A leucine, set in a loop between a proline and an aspartate, was the most distinctive residue of the site studied here. It belonged to a thioredoxin domain-containing protein from the PVC group of bacteria, and the binder was a nanobody, numbered sequentially along its chain. All structures and binding outcomes were computed, and none was tested by experiment.

Target sequence: MSVQKIEFTDANFDAETREGLSVVCFEDPLDRECRKEAAFVEKAANTIAERIKLGNCDIENCPTLAERFRVTSIPTILIIRDGKEVERLTGFRHEKALVKHLKKHVGDDLQDL

Starting nanobody: QVQLQESGGGLVQAGGSLRLSCAASGRTDSIESVGWFRQAPGKEREFVAAVDWSTGSGYNADSVKGRFTISRDNAKNTVSLQMNSLKPEDTAVYYCAARLITRSGRYPPKYWGQGTQVTVSS

Computed backbone of the complex, before any changes:
């Protein structure tokens, strides 16, 4: 329904993603595809029954996270469930595809919504 | 390579206006987009606005929406940031940055100017 927007950093990432469903977008706001993808991600996350922590990781502000997760292209979206990477999406994707990928990781009691 | 030079910073009272300029030189035919970032003391650098080089389309961060306007001068390889209704919170060093067109699937690094100080007094 509504998302919790977060600016992910090297300092807050582990604490913020430890519990629940998180969507981490590695991006650069100068990149047009990243800006378009960010809009689709937000729309997709708002359609999901579970509240999602949605945030960006500007690749230059998160060099340790980018290296840790071996991010080599942008946009790259990580789906994190309870602190663990459960899916990775590289490249541009439209809203419907993003919804399909996100729904796979919603908690069991919310799967029918 | 691309070189960027900012100008137009200074001291202004709250509610006032400034216009920043960014002059690009070097391999400017490879530029995909140019934008502005700012960094206040003790804070991380944050995105302000960008313009797509080929289309001239601008995009603003939410924090400055409605107050700042980014534009490109097609003839001069310059990008301008018109800053209106300035607030003390807008005080920062403003950096111009450019991203080049890539052909390899690897993202290139951003190219940065040296920055220009904007100070908004209450």
């Amino acid at each position: 329904m509504s998302v919790q927007k977060i600016e992910f950093t090297d300092a807050n990432f582990d604490a913020e993603t430890r519990e629940g469903l998180s969507v981490v977008c590695f991006e650069d706001p100068l990149d047009r595809e990243c800006r378009k993808e960010a809009a689709f991600v937000e729309k997709a996350a708002n359609t999901i029954a579970e509240r999602i922590k949605l945030g960006n990781c500007d690749i230059e502000n998160c060099p340790t996270l980018a290296e840790r997760f071996r991010v080599t292209s942008i946009p790259t979206i990580l789906i994190i469930r309870d602190g663990k990477e459960v899916e990775r999406l590289t490249g541009f994707r439209h809203e419907k595809a993003l919804v399909k990928h996100l729904k796979k990781h919603v908690g069991d009691d919310l799967q029918d919504l | 390579q691309v070189q960027l030079q900012e100008s137009g910073g200074g001291l202004v009272q709250a509610g006032g206006s400034l216009r920043l300029s960014c002059a690009a030189s070097g391999r400017t035919d490879s530029i995909e987009s140019v934008g502005w970032f700012r960094q206040a003391p003790g804070k991380e650098r944050e995105f302000v606005a960008a313009v797509d080089w080929s289309t001239g389309s601008g995009y603003n961060a939410d924090s400055v929406k409605g107050r700042f306007t980014i534009s490109r001068d097609n003839a001069k390889n310059t990008v301008s940031l018109q800053m209106n209704s300035l607030k003390p919170e807008d005080t920062a060093v403003y950096y111009c940055a450019a991203r080049l067109i890539t052909r390899s699937g690897r993202y290139p690094p951003k190219y940065w100017g040296q920055g220009t100080q904007v100070t908004v007094s209450s």

In the starting model, the binder's F37 and R99 lay against that leucine, target L30, while F47 covered the neighbouring target P29. On one side, binder R99 and K110 met the acidic residues D28, D58 and E60; on another, binder D52 paired with the basic R32 and R35. Each design was made from the best so far, called the working design. Below, swapped residues are the binder's, and the residues they touch are the target's.

The first design carried R103→P/K110→R, both in CDR3. R103 had no stable contact, whereas K110 lay against L30 and formed salt bridges with D28, D58 and E60. The variant was predicted to outperform the starting nanobody and became the working design. R110 kept the bridges to D28 and D58 and exchanged the third for a backbone hydrogen bond with E60. Its broad guanidinium group may have suited the clustered carboxylates, although P103, itself without stable contacts, could have helped by stiffening the loop.

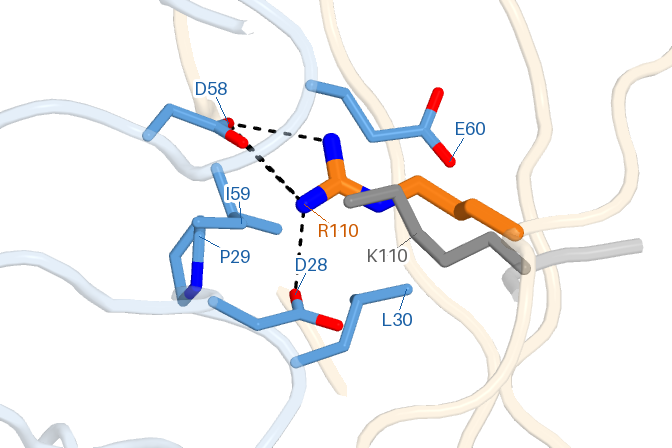
K110→R beside target D28, L30, D58 and E60, with the old side chain gray, the new one orange and target residues blue. Throughout, dashed lines are the polar contacts of just the one model drawn; the text counts only contacts that most of the models share.

A97→I/Y107→F altered two more CDR3 residues. A97 grazed L30, while Y107 rested on I59 and T72 to I74 and hydrogen-bonded to the V71 backbone. The swaps lowered predicted binding. I97 pressed against L30 and F107 added A66 and V71 to its neighbours, but the tyrosine's hydrogen bond was gone, as were those from binder R110 and W112 to E60. Extra nonpolar contact apparently did not repay these losses.

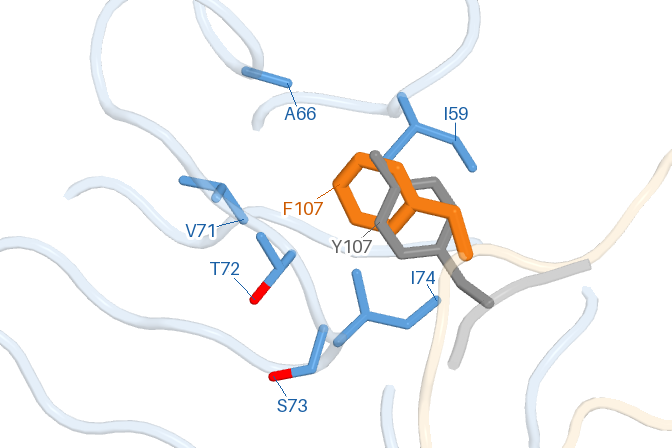
Y107→F among target I59, A66 and V71 to I74.

G35→K/D52→E changed a CDR1 glycine that brushed L30 and a CDR2 aspartate paired with R35. The modelled complex was far weaker, and the binder could not be placed reliably. A long, charged lysine probably fitted poorly beside the leucine, though lengthening the acid might also have disturbed its salt bridge.

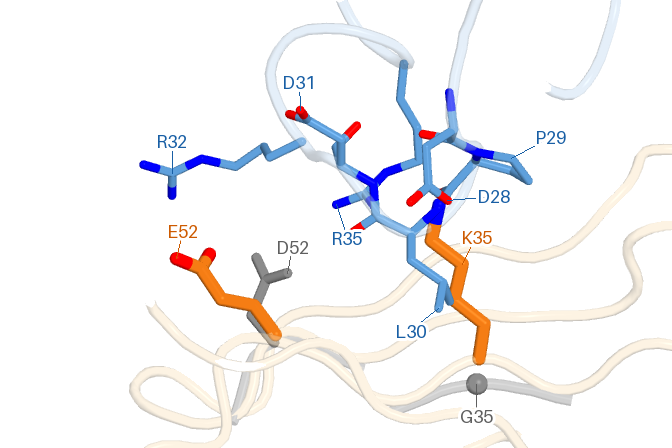
G35→K/D52→E overlaid on the earlier pose, near target L30, R32 and R35.

G35→D/A50→M replaced two small residues at the edge of L30, the second in CDR2. Against the working design, this variant ranked far lower for predicted binding and had no dependable pose. Either a buried carboxylate or the bulk of methionine could have excluded the leucine.

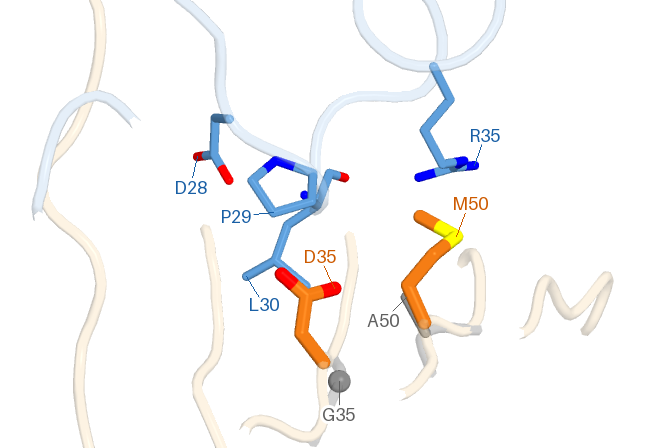
G35→D/A50→M overlaid on the earlier pose, near target P29 and L30.

In A50→S/A97→G, both original alanines lightly touched L30. The binder was predicted to underperform the working design by a wide margin, with no convincing docked arrangement. Such slight contacts did not readily explain this, but a new hydroxyl and a missing methyl group may have made the leucine's surroundings less hydrophobic.

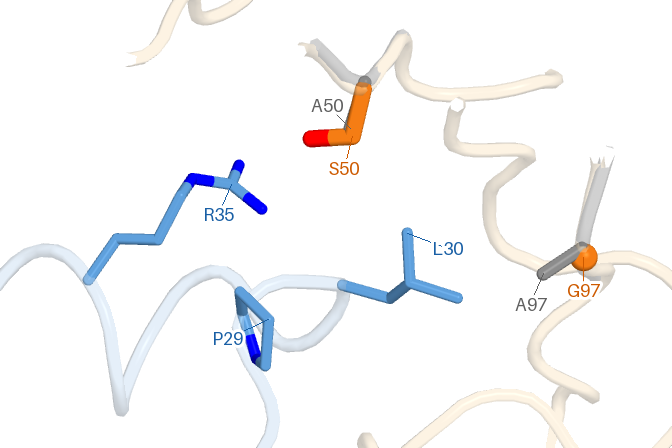
A50→S/A97→G overlaid on the earlier pose, near target P29, L30 and R35.

G35→E/A50→G again changed the glycine and alanine bordering L30. These swaps left the binder much less potent in prediction, and its position was unresolved. Shrinking residue 50 evidently did not offset a glutamate at 35, perhaps because the difficulty lay in charge as well as space.

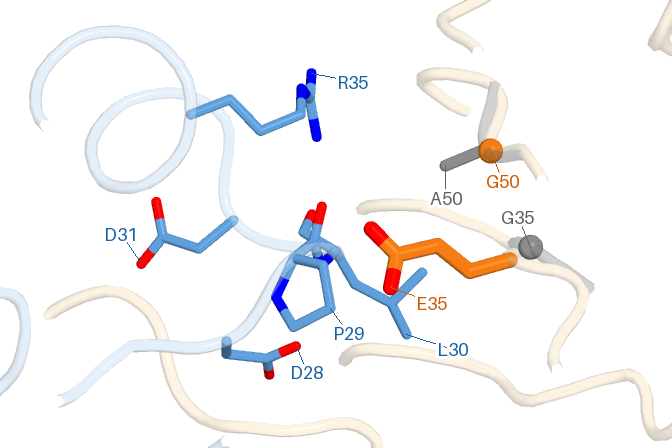
G35→E/A50→G overlaid on the earlier pose, near target D28, L30 and D31.

S33→M/R110→E removed a CDR1 serine hydrogen-bonded to the L30 backbone and the arginine bridging D28 and D58. With both introduced, the computed complex was far weaker and lacked a credible geometry. Glutamate would be expected to repel the acidic cluster, although the loss of the serine hydroxyl may have contributed.

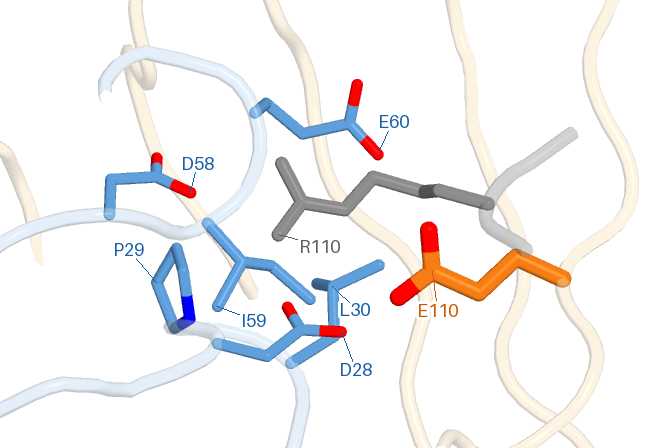
R110→E beside target D28, D58 and E60.

Y107→R/R110→H replaced the tyrosine lying on I59 and I74 together with the same bridging arginine. The variant ranked far below the working design for predicted binding, and no trustworthy pose emerged. Histidine, shorter and mostly uncharged, probably could not maintain the salt bridges, and the aromatic contact at 107 was given up simultaneously.

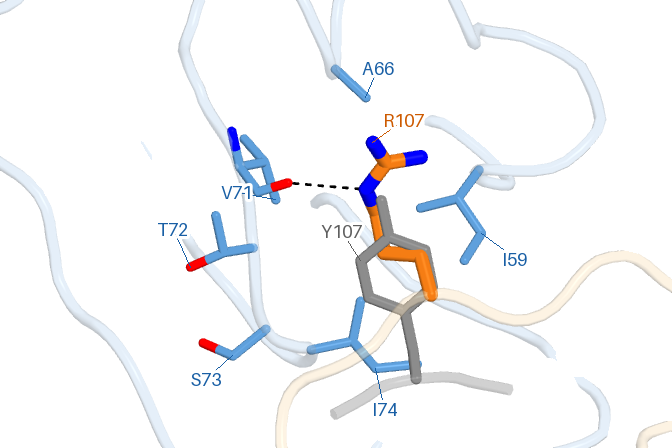
Y107→R among target I59 and V71 to I74.

G35→R/G105→N changed two glycines, one skirting L30 and the other, in CDR3, skirting T72 and S73. The binder was predicted to fall far short of the working design and could not be positioned with confidence. Position 35 had now received both positive and negative side chains with the same result, suggesting a need for something small and neutral, though each had been accompanied by another swap.

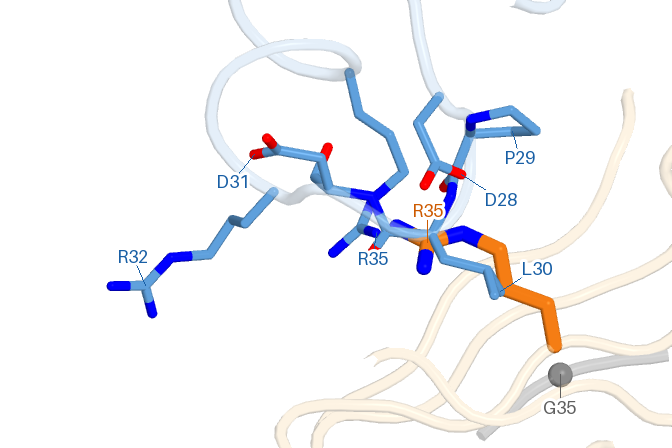
G35→R overlaid on the earlier pose, near target L30, D31 and R32.

I101→K/Y107→R combined a CDR3 isoleucine lacking steady contacts with the tyrosine on I59 and I74. Predicted potency was about equal to that of the working design, which was retained. K101 found no lasting partner, R107 touched only I59, and binder R110 lost its backbone hydrogen bond to E60. The contacts did not explain why these losses cost so little. The tolerance of R107 here did, however, point toward R110→H as a cause of the earlier pair's decline.

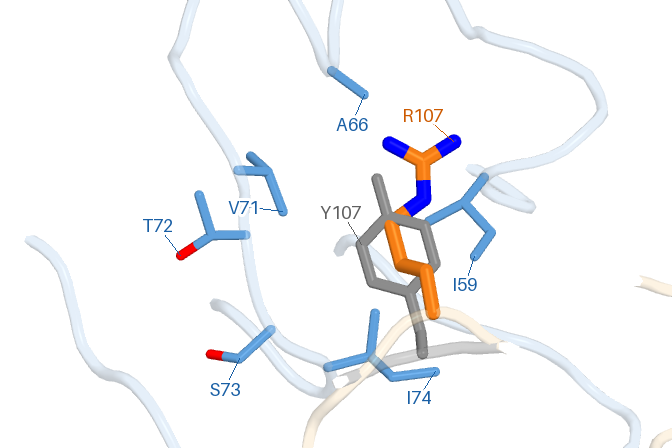
Y107→R beside target I59, T72, S73 and I74.

G58→P/R99→K involved a CDR2 glycine with no persistent contact and a CDR3 arginine that lay on L30 and bridged D28 and D31. The modelled complex was tighter, and this became the working design. K99 retained L30 and D31 but released D28, and binder R110 lost its backbone bond to E60. Meanwhile, binder E32 settled against R32, and binder S33 gained contact with L30 and a hydrogen bond to R35. The slimmer lysine may have let CDR1 approach, or P58, which had no stable partner, may have steadied CDR2.

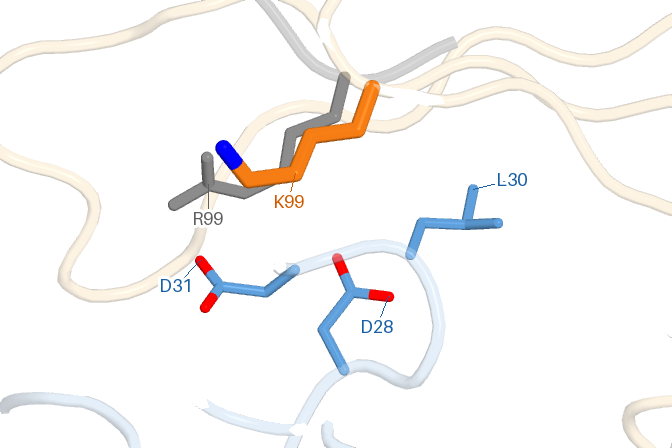
R99→K beside target D28, L30 and D31.

R106→T/P108→N flanked the CDR3 tyrosine; R106 grazed I74, and P108 rested on it. The variant ranked higher for predicted binding and replaced the working design. T106 only brushed D31 and I74, and N108 made no steady contact, so the benefit seemed indirect. Binder G105 formed a backbone-to-backbone hydrogen bond with I74, and binder Y107 reached D28 and hydrogen-bonded to E60, giving up its bond to V71. Binder W112 also lost its bond to E60. Removing the proline may have allowed the loop to reseat, although the two swaps were not separated.

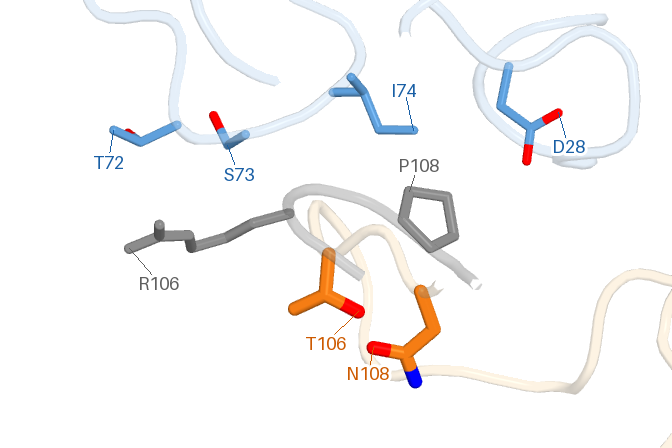
R106→T/P108→N near target D28, T72, S73 and I74.

Y59→R/S104→G replaced a CDR2 tyrosine lying against R35 and a CDR3 serine hydrogen-bonded to E33. The binder was predicted to perform far worse than the working design and had no reliable placement. Arginine would have faced another positive charge, while glycine could not preserve the serine's side-chain bond.

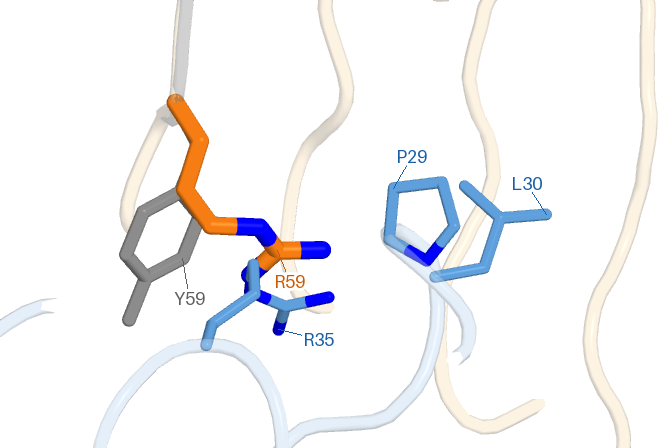
Y59→R overlaid on the earlier pose, near target P29, L30 and R35.

S33→R/V34→I lay in CDR1, where S33 hydrogen-bonded to R35 and the L30 backbone and V34 just reached L30. The swaps reduced predicted potency. R33 bonded to the backbones of L30 and D31 but brought its charge close to R32 and R35, and I34 had no stable contact. Binder Y59 and K99 gained interactions with P29 and D28, respectively, but binder S104 and G105 lost their hydrogen bonds. Repulsion and a shifted CDR3 plausibly outweighed the gains.

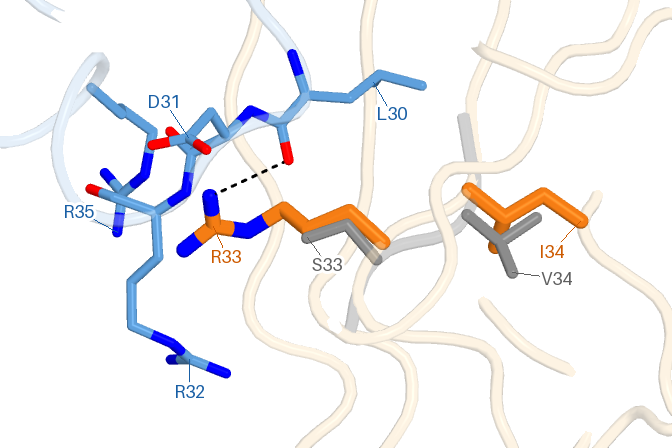
S33→R/V34→I beside target L30, D31, R32 and R35.

Y59→R/R110→E changed the tyrosine on R35 and the arginine that by then bridged D28, D58 and E60. The predicted complex was far weaker, with no well-defined binding mode. Each swap would have set like charges together, and each had appeared in another sharply poorer design, though neither was examined alone.

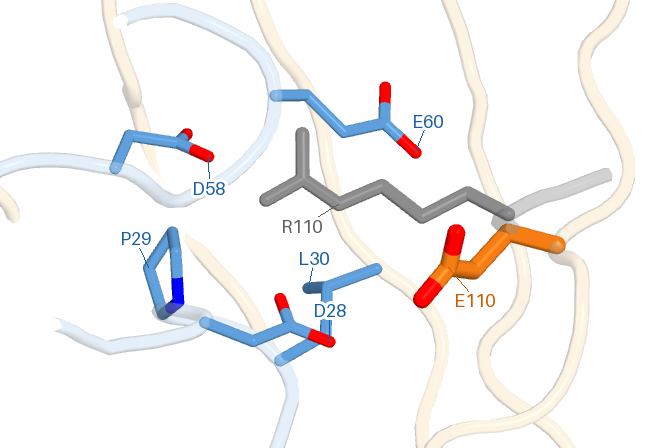
R110→E overlaid on the earlier pose, near target D28, D58 and E60.

In S54→K/Y107→R, the CDR2 serine barely reached R32, while the tyrosine contacted D28, I59, E60 and I74. The variant ranked below the working design for predicted binding. R107 kept only I59 and I74, and K54 had no steady partner. Tyrosine may have become harder to replace once it was hydrogen-bonded to E60, or the lysine may have been unfavorable near R32.

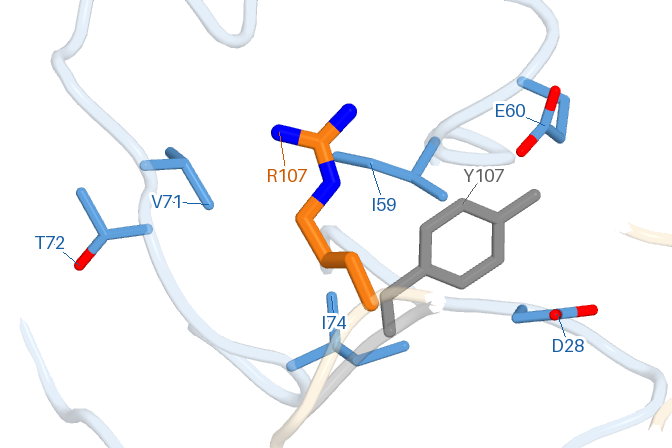
Y107→R among target D28, I59, E60 and I74.

The best design overall therefore carried G58→P/R99→K/R103→P/R106→T/P108→N/K110→R. Its predicted binding was far better than that of the starting nanobody, although the modelled interface was only moderately confident.

Final nanobody: QVQLQESGGGLVQAGGSLRLSCAASGRTDSIESVGWFRQAPGKEREFVAAVDWSTGSPYNADSVKGRFTISRDNAKNTVSLQMNSLKPEDTAVYYCAAKLITPSGTYNPRYWGQGTQVTVSS

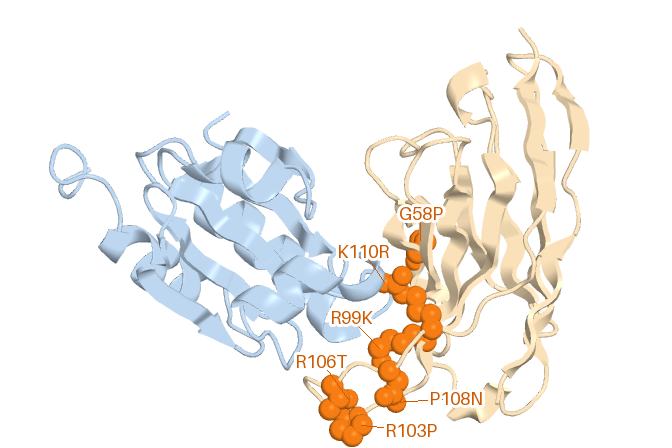
The whole final complex, with the target pale blue, the binder pale orange and side chains differing from the start as orange spheres.

Taken together, the predictions favored a nonpolar seat for target P29 and L30, formed by binder F37 and F47 and bordered by glycine at 35 and alanines at 50 and 97. Beside it, they favored complementary charges: binder R110 against target D28, D58 and E60, binder K99 against target D31, and binder D52 against target R32 and R35. The preferred design also used serines at 33 and 104 for hydrogen bonds, tyrosine at 59 against target R35, and a CDR3 that brought G105 to the target I74 backbone and Y107 to target I59 and E60. Because the swaps came in pairs, individual preferences remained inferences, but the predictions argued against charged side chains at binder position 35, loss of the positive charge at 110, and added positive charge facing the target's two arginines.